The target is ureidoglycolate hydrolase from Archangiaceae.

Target sequence: MIRPKREALTAAAFAGFGDVVEVPEQGGRLINSGTAWRFDDVASLALDKNGGRALLSLFRVQPARLPLRCTRLERHPMSSQLFLPIGGLPFLVVVAHGHDAPDPATLRVFVTNGHQGVNYAPGTWHHPAIALDTVTDFLVLGRADARPDDNCDELPFPGEAVVEIS

Starting binder sequence: NIAELEMQIFDQKIGIKYVERKIKEFKEQLAAVLKASGGKPTPKQAAEIHALTNKIATLKATKKELQAMLADTEKRLAEAKS

Predicted starting complex, target first:
Amino acid sequence: MIRPKREALTAAAFAGFGDVVEVPEQGGRLINSGTAWRFDDVASLALDKNGGRALLSLFRVQPARLPLRCTRLERHPMSSQLFLPIGGLPFLVVVAHGHDAPDPATLRVFVTNGHQGVNYAPGTWHHPAIALDTVTDFLVLGRADARPDDNCDELPFPGEAVVEIS
Amino acid sequence: NIAELEMQIFDQKIGIKYVERKIKEFKEQLAAVLKASGGKPTPKQAAEIHALTNKIATLKATKKELQAMLADTEKRLAEAKS
Repeated sequence: MIRPKREALTAAAFAGFGDVVEVPEQGGRLINSGTAWRFDDVASLALDKNGGRALLSLFRVQPARLPLRCTRLERHPMSSQLFLPIGGLPFLVVVAHGHDAPDPATLRVFVTNGHQGVNYAPGTWHHPAIALDTVTDFLVLGRADARPDDNCDELPFPGEAVVEIS
Repeated sequence: NIAELEMQIFDQKIGIKYVERKIKEFKEQLAAVLKASGGKPTPKQAAEIHALTNKIATLKATKKELQAMLADTEKRLAEAKS
């Protein structure tokens, strides 16, 4: 039984998995006669490759019962997938590396600070959205395909490995 | 534990490569805007140049942090093997 510790979500720690979606400390530009700061390209979206189209969804996710036994992960090899909570709520992000299957030894658990979302890079192994203490709505920006199965792999950890997420 | 440190190194190296690719992509965009401006950027082009420069600087800082994390993890691995 592997029991990863929660880590704070940061751009450096998450860099191998995708983007942290948050308001940057600097950069942006003033718009609308000085009433707003605009920050472009906060995530690297990959949604339209080979004829896919962007799909905006809302997920209403029930709070997880922790500890959670994780035996499998999913990935979207053809697209990025962005998750942004509505309502300023923290949530858990579970990711791993792996070529043919998710590698449980690489699995990381991040906790967000209520002001962060994530954008999974294409092919990043991840657990479905995990809400913490309350129902959490997520804005999800993903990809619609003519053949949805071509853009979703869901596989168990090799060797019947189990990861306990808490 | 040696196996955990080896996997951290693997992850950190992947992160560095990812950030390097993003830096390259933004540098190419910046070069294109600079070329299009011909040394006399419009206010819109000047804003775009400033934003791209800041994104590249932020990514370089992230890369430097990852490189420091990698060096620390490699040191700890060497100590664990000795």

All structures and outcomes here are computed predictions rather than measurements, and real binding may differ.

Does changing the binder's lysine 55 to asparagine reduce predicted binding? Yes, it reduces it sharply. Lys55, on the second helix, hydrogen-bonds to the backbone of target Asp40, whereas the variant has no reliably placed complex. Asparagine may be too short to reach that backbone. The starting design remains the current lead.

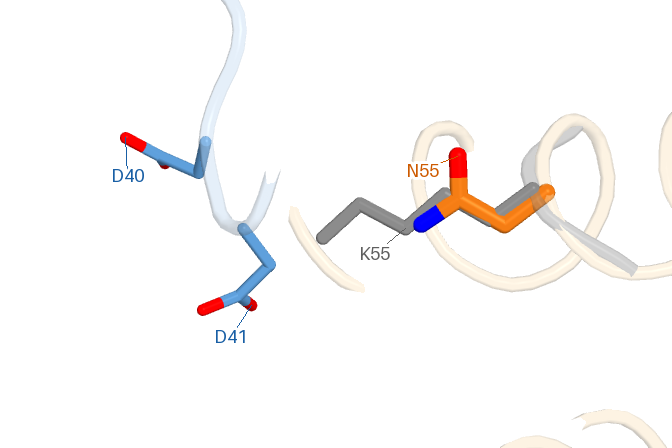
Lysine 55 to asparagine, overlaid on the earlier pose, with the old side chain gray, the new one orange and target Asp40 and Asp41 blue. Here and below, any dashes link polar atoms that lie close in one sampled model; the text goes by what most predictions agree on, which may be fewer bonds.

Does predicted binding rise after changing glutamine 8 to tyrosine? No, it falls steeply. Gln8, on the binder's first helix, has no steady contact with the target, and with tyrosine there the binder's placement becomes uncertain. The contacts do not explain the fall, and the change is set aside.

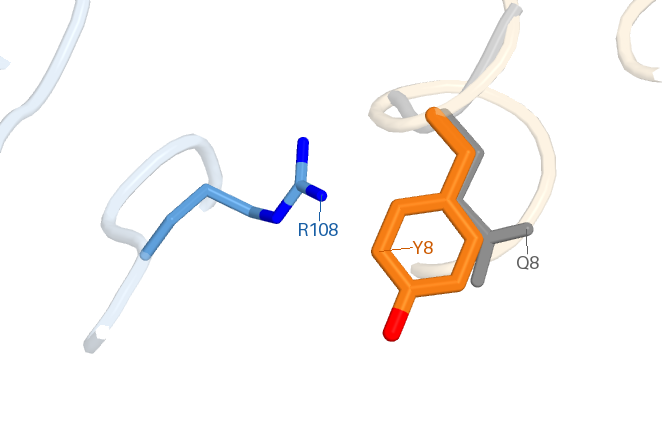
Glutamine 8 to tyrosine, overlaid on the earlier pose near target Arg108.

If leucine 52 were changed to tyrosine, would binding suffer? No, it is predicted to improve. Leu52, on the binder's second helix, makes no lasting contact, while Tyr52 just grazes Asp41 in a target loop. Binder Ile14 also loses its contact with target Gly16, so the contacts give little reason for the gain. This variant becomes the current lead.

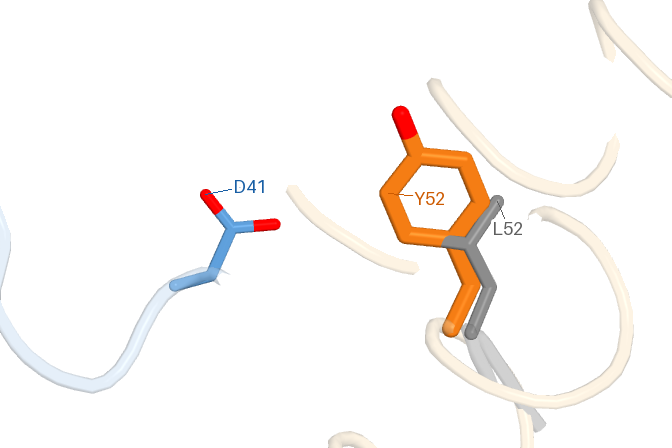
Leucine 52 to tyrosine, with target Asp41.

Does changing glutamate 65 to alanine make the binder stickier? No, it is modelled as less sticky. Glu65, on the binder's second helix, rests against Ala12 in a target helix, which alanine hardly reaches. The shorter side chain probably gives up useful packing, even though binder Ile14 regains target Gly16. Glu65 stays.

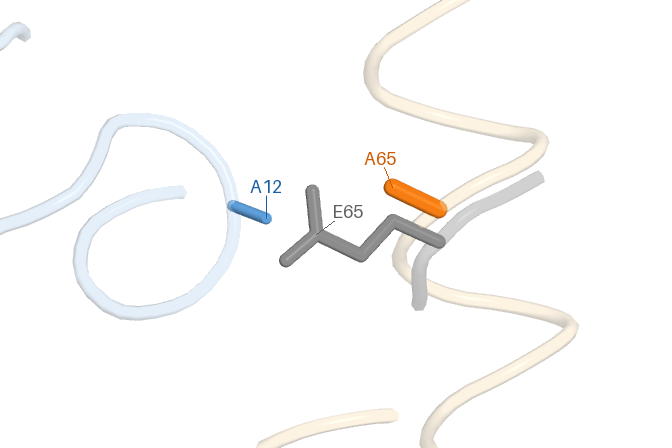
Glutamate 65 to alanine, with target Ala12.

Would you expect changing glutamate 65 to tyrosine to destabilise the complex? Yes, the predicted complex is greatly destabilised. In place of binder Glu65 lying against target Ala12, there is no dependable bound arrangement. With alanine also losing, this position may prefer glutamate's intermediate size, flexibility or charge. The current lead stands.

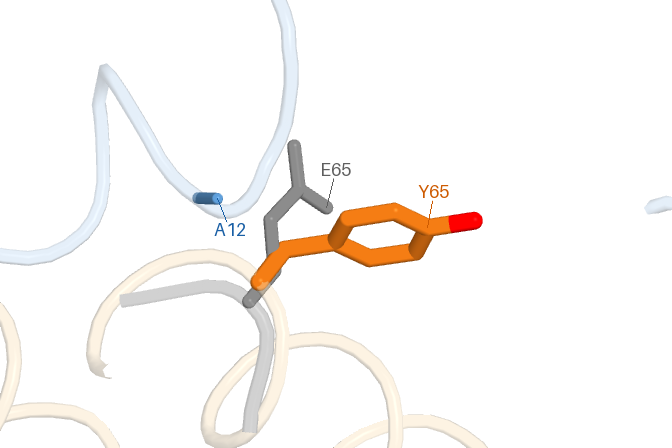
Glutamate 65 to tyrosine, overlaid on the earlier pose beside target Ala12.

Put plainly, does changing alanine 47 to threonine help or harm binding? It harms predicted binding. Both residues sit on the binder's second helix against Arg29 in a target strand, so the contacts alone do not separate them. Threonine's branched side chain may fit less well, and it generally favors helices less than alanine does. Ala47 is kept.

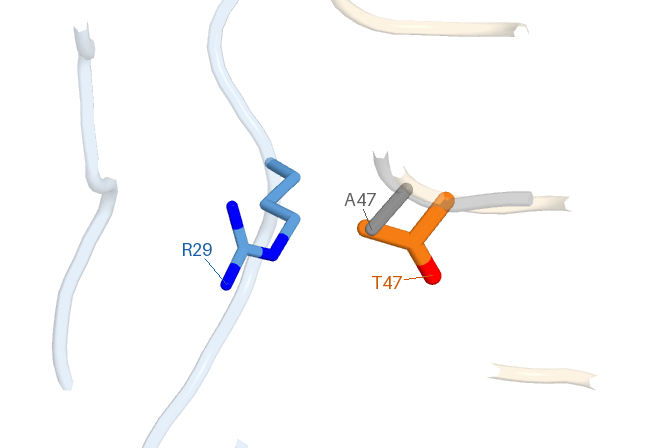
Alanine 47 to threonine, with target Arg29.

Does changing glutamine 8 to tyrosine reduce binding now that the binder carries Tyr52? No, it greatly increases predicted binding. Where Gln8 has no steady partner, Tyr8 lies against target Arg108, and aromatic rings often pair well with arginine's flat, charged end. Only Tyr52 distinguishes this variant from the earlier one with Tyr8, though the contacts do not show why it matters. A change can evidently depend on the sequence around it. The current lead now carries both tyrosines.

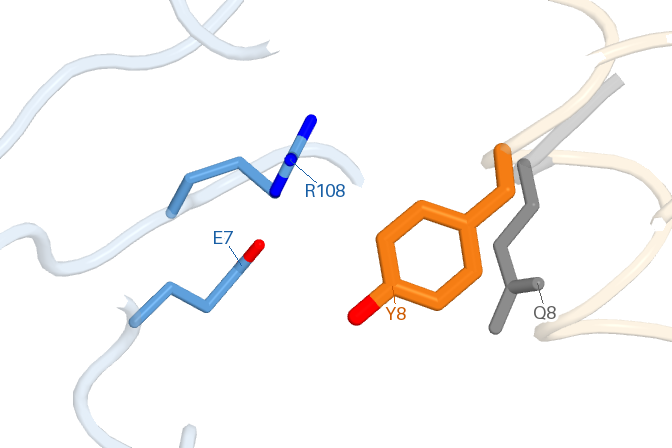
Glutamine 8 to tyrosine, with target Glu7 and Arg108.

Does computed binding rise after changing methionine 7 to proline? No, it falls a long way. Binder Met7 leans on target Thr106, while the variant cannot be positioned with confidence. Proline lacks the backbone hydrogen that a helix uses for bonding, so it probably distorts the first helix as well as removing that contact. Met7 stays.

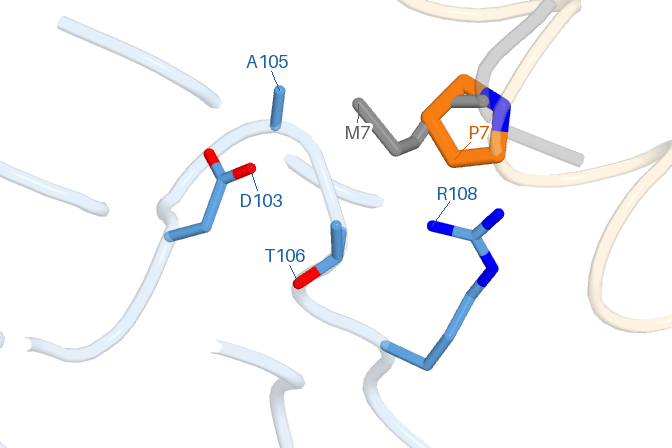
Methionine 7 to proline, with target Ala105, Thr106 and Arg108.

If lysine 55 were changed to leucine, would binding suffer? Yes, it is expected to suffer badly. In the current lead, Lys55 hydrogen-bonds to the backbone of target Asp41, and with leucine no convincing complex forms. Leucine suits a helix, but its side chain offers neither a hydrogen bond nor a positive charge, which this acidic patch probably favors. The change is dropped.

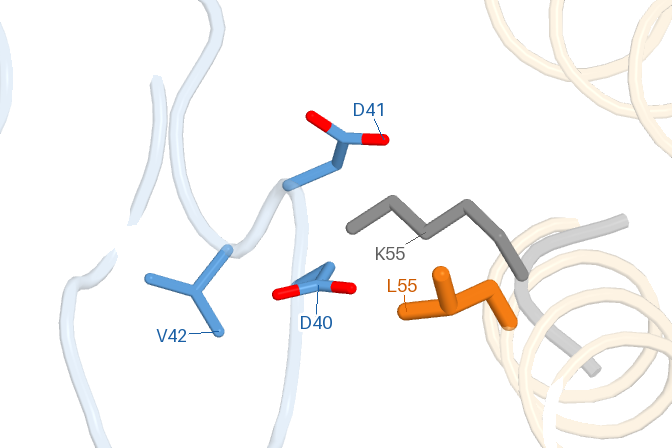
Lysine 55 to leucine, with target Asp40, Asp41 and Val42.

Does changing leucine 66 to valine make the binder stickier? Yes, it is predicted to be stickier. Both residues meet target Ala12 from the second helix, but other contacts shift. Binder Met69 now touches Ala12 as binder Thr62 leaves it, binder Tyr8 gains a hydrogen bond to target Glu7, and binder Tyr18 reaches target Ala121. The smaller side chain may let the helices settle more comfortably. Val66 joins the current lead.

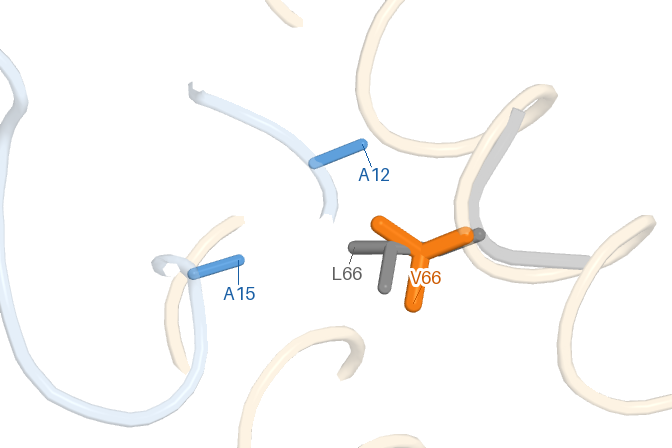
Leucine 66 to valine, with target Ala12 and Ala15.

Would you expect changing aspartate 11 to tryptophan to destabilise the complex? Yes, the modelled complex is much less stable. Asp11, on the binder's first helix, touches target Phe17, hydrogen-bonds to target His97 and forms a salt bridge with target Arg108. Trp11 spreads over those residues and target Ala96 and Thr106, bonding to the Thr106 backbone, but loses both of aspartate's polar links. Neighbouring contacts also rearrange. Broader packing apparently cannot replace a matched charge and hydrogen bond, and Asp11 remains.

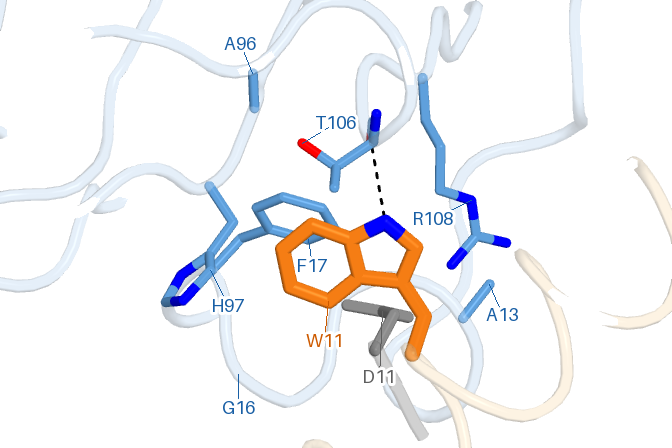
Aspartate 11 to tryptophan, with target Phe17, Ala96, His97, Thr106 and Arg108.

Does changing lysine 55 to isoleucine help or harm? It harms predicted binding severely. Binder Lys55 bonds to the backbone of target Asp41, whereas the variant finds no trustworthy position. Asparagine, leucine and isoleucine all lack lysine's reach and positive charge, suggesting that one or both are needed. Lys55 is retained.

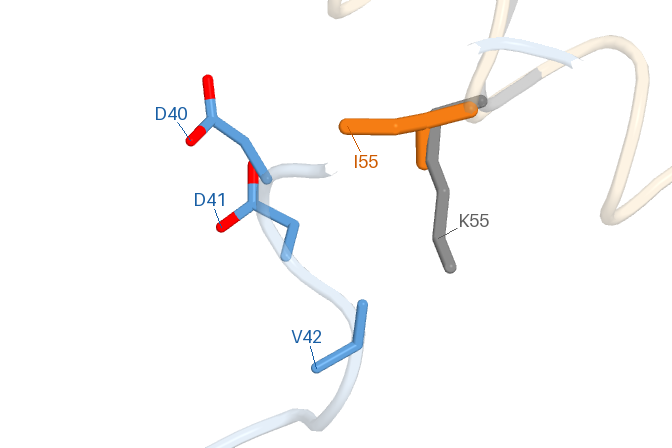
Lysine 55 to isoleucine, overlaid on the earlier pose near target Asp40, Asp41 and Val42.

Does changing tyrosine 18 to phenylalanine reduce binding? No, predicted binding roughly holds. Tyr18, on the binder's first helix, touches target Gly18 and Ala121 and hydrogen-bonds to target Asp19. Phe18 rests on target Gly16 instead, and binder Tyr8 loses its bond to target Glu7. The hydroxyl at position 18 therefore seems dispensable, but with no clear gain the current lead is unchanged.

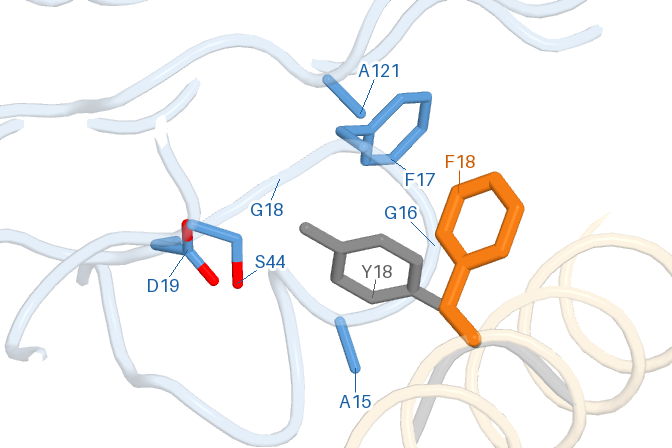
Tyrosine 18 to phenylalanine, with target Gly16, Gly18, Asp19 and Ala121.

Does predicted binding rise after changing isoleucine 14 to histidine? No, it drops sharply. Ile14, on the binder's first helix, lies against target Gly16 and His97. His14 keeps both contacts and adds a hydrogen bond to the Gly16 backbone, while binder Tyr8 loses its bond to target Glu7. Burying a polar ring against these loops may cost more than the new bond repays. Ile14 stays.

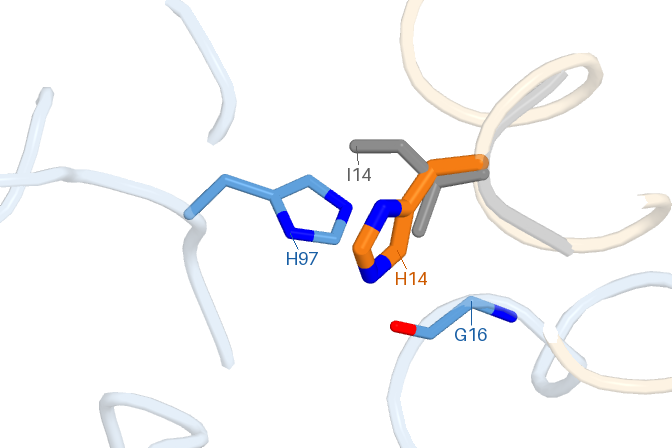
Isoleucine 14 to histidine, with target Gly16 and His97.

If tyrosine 8 were changed to tryptophan, would binding suffer? Yes, computed binding suffers greatly. Binder Trp8 still meets target Arg108 but lacks tyrosine's hydrogen bond to target Glu7. That bond also disappears in the Phe18 variant at no clear cost, so the larger ring's fit may be the greater problem. Tyr8 is kept.

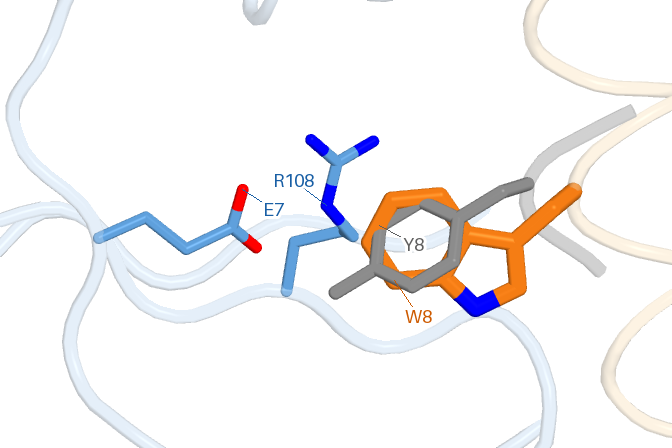
Tyrosine 8 to tryptophan, with target Glu7 and Arg108.

Does changing asparagine 54 to phenylalanine make the binder stickier? No, it is predicted to be about equally sticky. Asn54, on the binder's second helix, touches target Gly27, and Phe54 extends that contact to target Gln26. Binder Tyr18 adds packing against target Asp19, while binder Tyr8 loses its bond to target Glu7. Extra nonpolar surface seems to earn little here, and Asn54 remains.

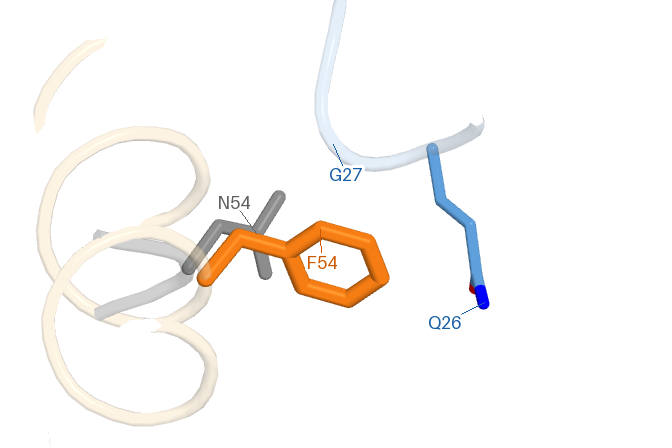
Asparagine 54 to phenylalanine, with target Gln26 and Gly27.

Would you expect changing glycine 15 to tryptophan to destabilise the complex? Yes, strong destabilisation is predicted. Gly15, on the binder's first helix, only brushes target Ala15 and Gly16, and the variant has no well-defined docking. A light contact from glycine need not mean spare room, and tryptophan probably collides with the target. The binder keeps Gly15.

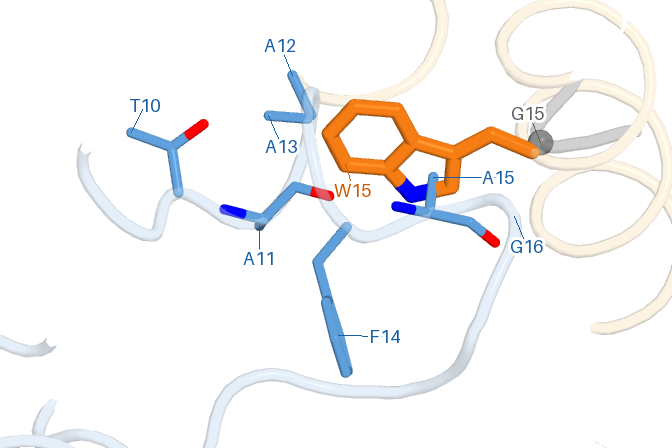
Glycine 15 to tryptophan, overlaid on the earlier pose beside target Thr10 through Gly16.

In plain terms, does changing tyrosine 18 to methionine help or harm? It helps predicted binding. Binder Met18 gives up tyrosine's contacts with target Gly18, Asp19 and Ala121 and settles against target Gly16. Phenylalanine makes the same exchange without a gain, so the contacts do not explain the improvement, though flexible methionine may follow the loop more closely. Met18 is carried forward.

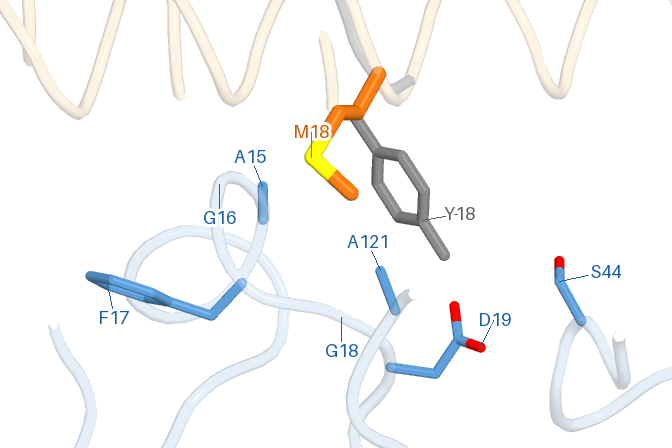
Tyrosine 18 to methionine, with target Gly16, Gly18, Asp19 and Ala121.

The best design overall combines leucine 52 to tyrosine, glutamine 8 to tyrosine, leucine 66 to valine and tyrosine 18 to methionine. It ranks far above the start, and its interface is predicted with confidence.

Final binder sequence: NIAELEMYIFDQKIGIKMVERKIKEFKEQLAAVLKASGGKPTPKQAAEIHAYTNKIATLKATKKEVQAMLADTEKRLAEAKS

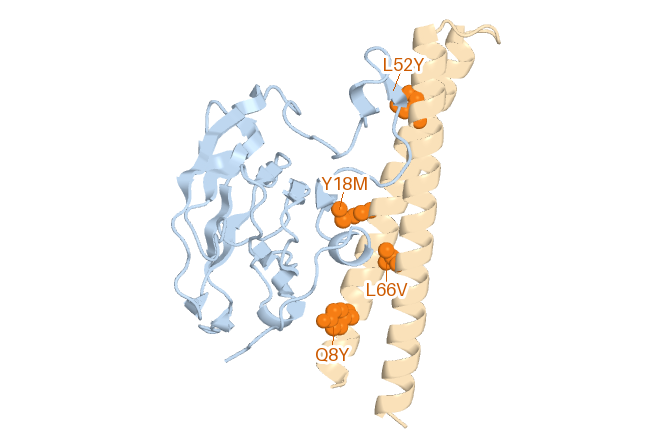
The whole final complex, with the target pale blue, the binder pale orange and the side chains that differ from the start as orange spheres.

On the binder's first helix, the predictions favor a small acidic residue at 11 for target His97 and Arg108, a nonpolar one at 14 and flexible methionine at 18 against target Gly16. They favor tyrosine at 8 beside target Arg108 and Glu7, at least when binder Tyr52 is present. Binder Met7 and Phe10 cover target Thr106, binder Lys22 pairs with target Asp19, and binder Phe26 meets target Asp41, although positions 10, 22 and 26 are untested.

On the second helix, the predictions favor long, positive Lys55 reaching the target's backbone, small Ala47 against target Arg29, and Tyr52 near target Asp41. Around target Ala12 they favor binder Glu65 and compact Val66, with Met69 alongside, while position 54 tolerates either asparagine or phenylalanine. They disfavor proline at 7, tryptophan at 8, 11 or 15, histidine at 14, threonine at 47, shorter uncharged residues at 55, and alanine or tyrosine at 65. Against this target, matching size and chemistry appears to matter more than adding contacts.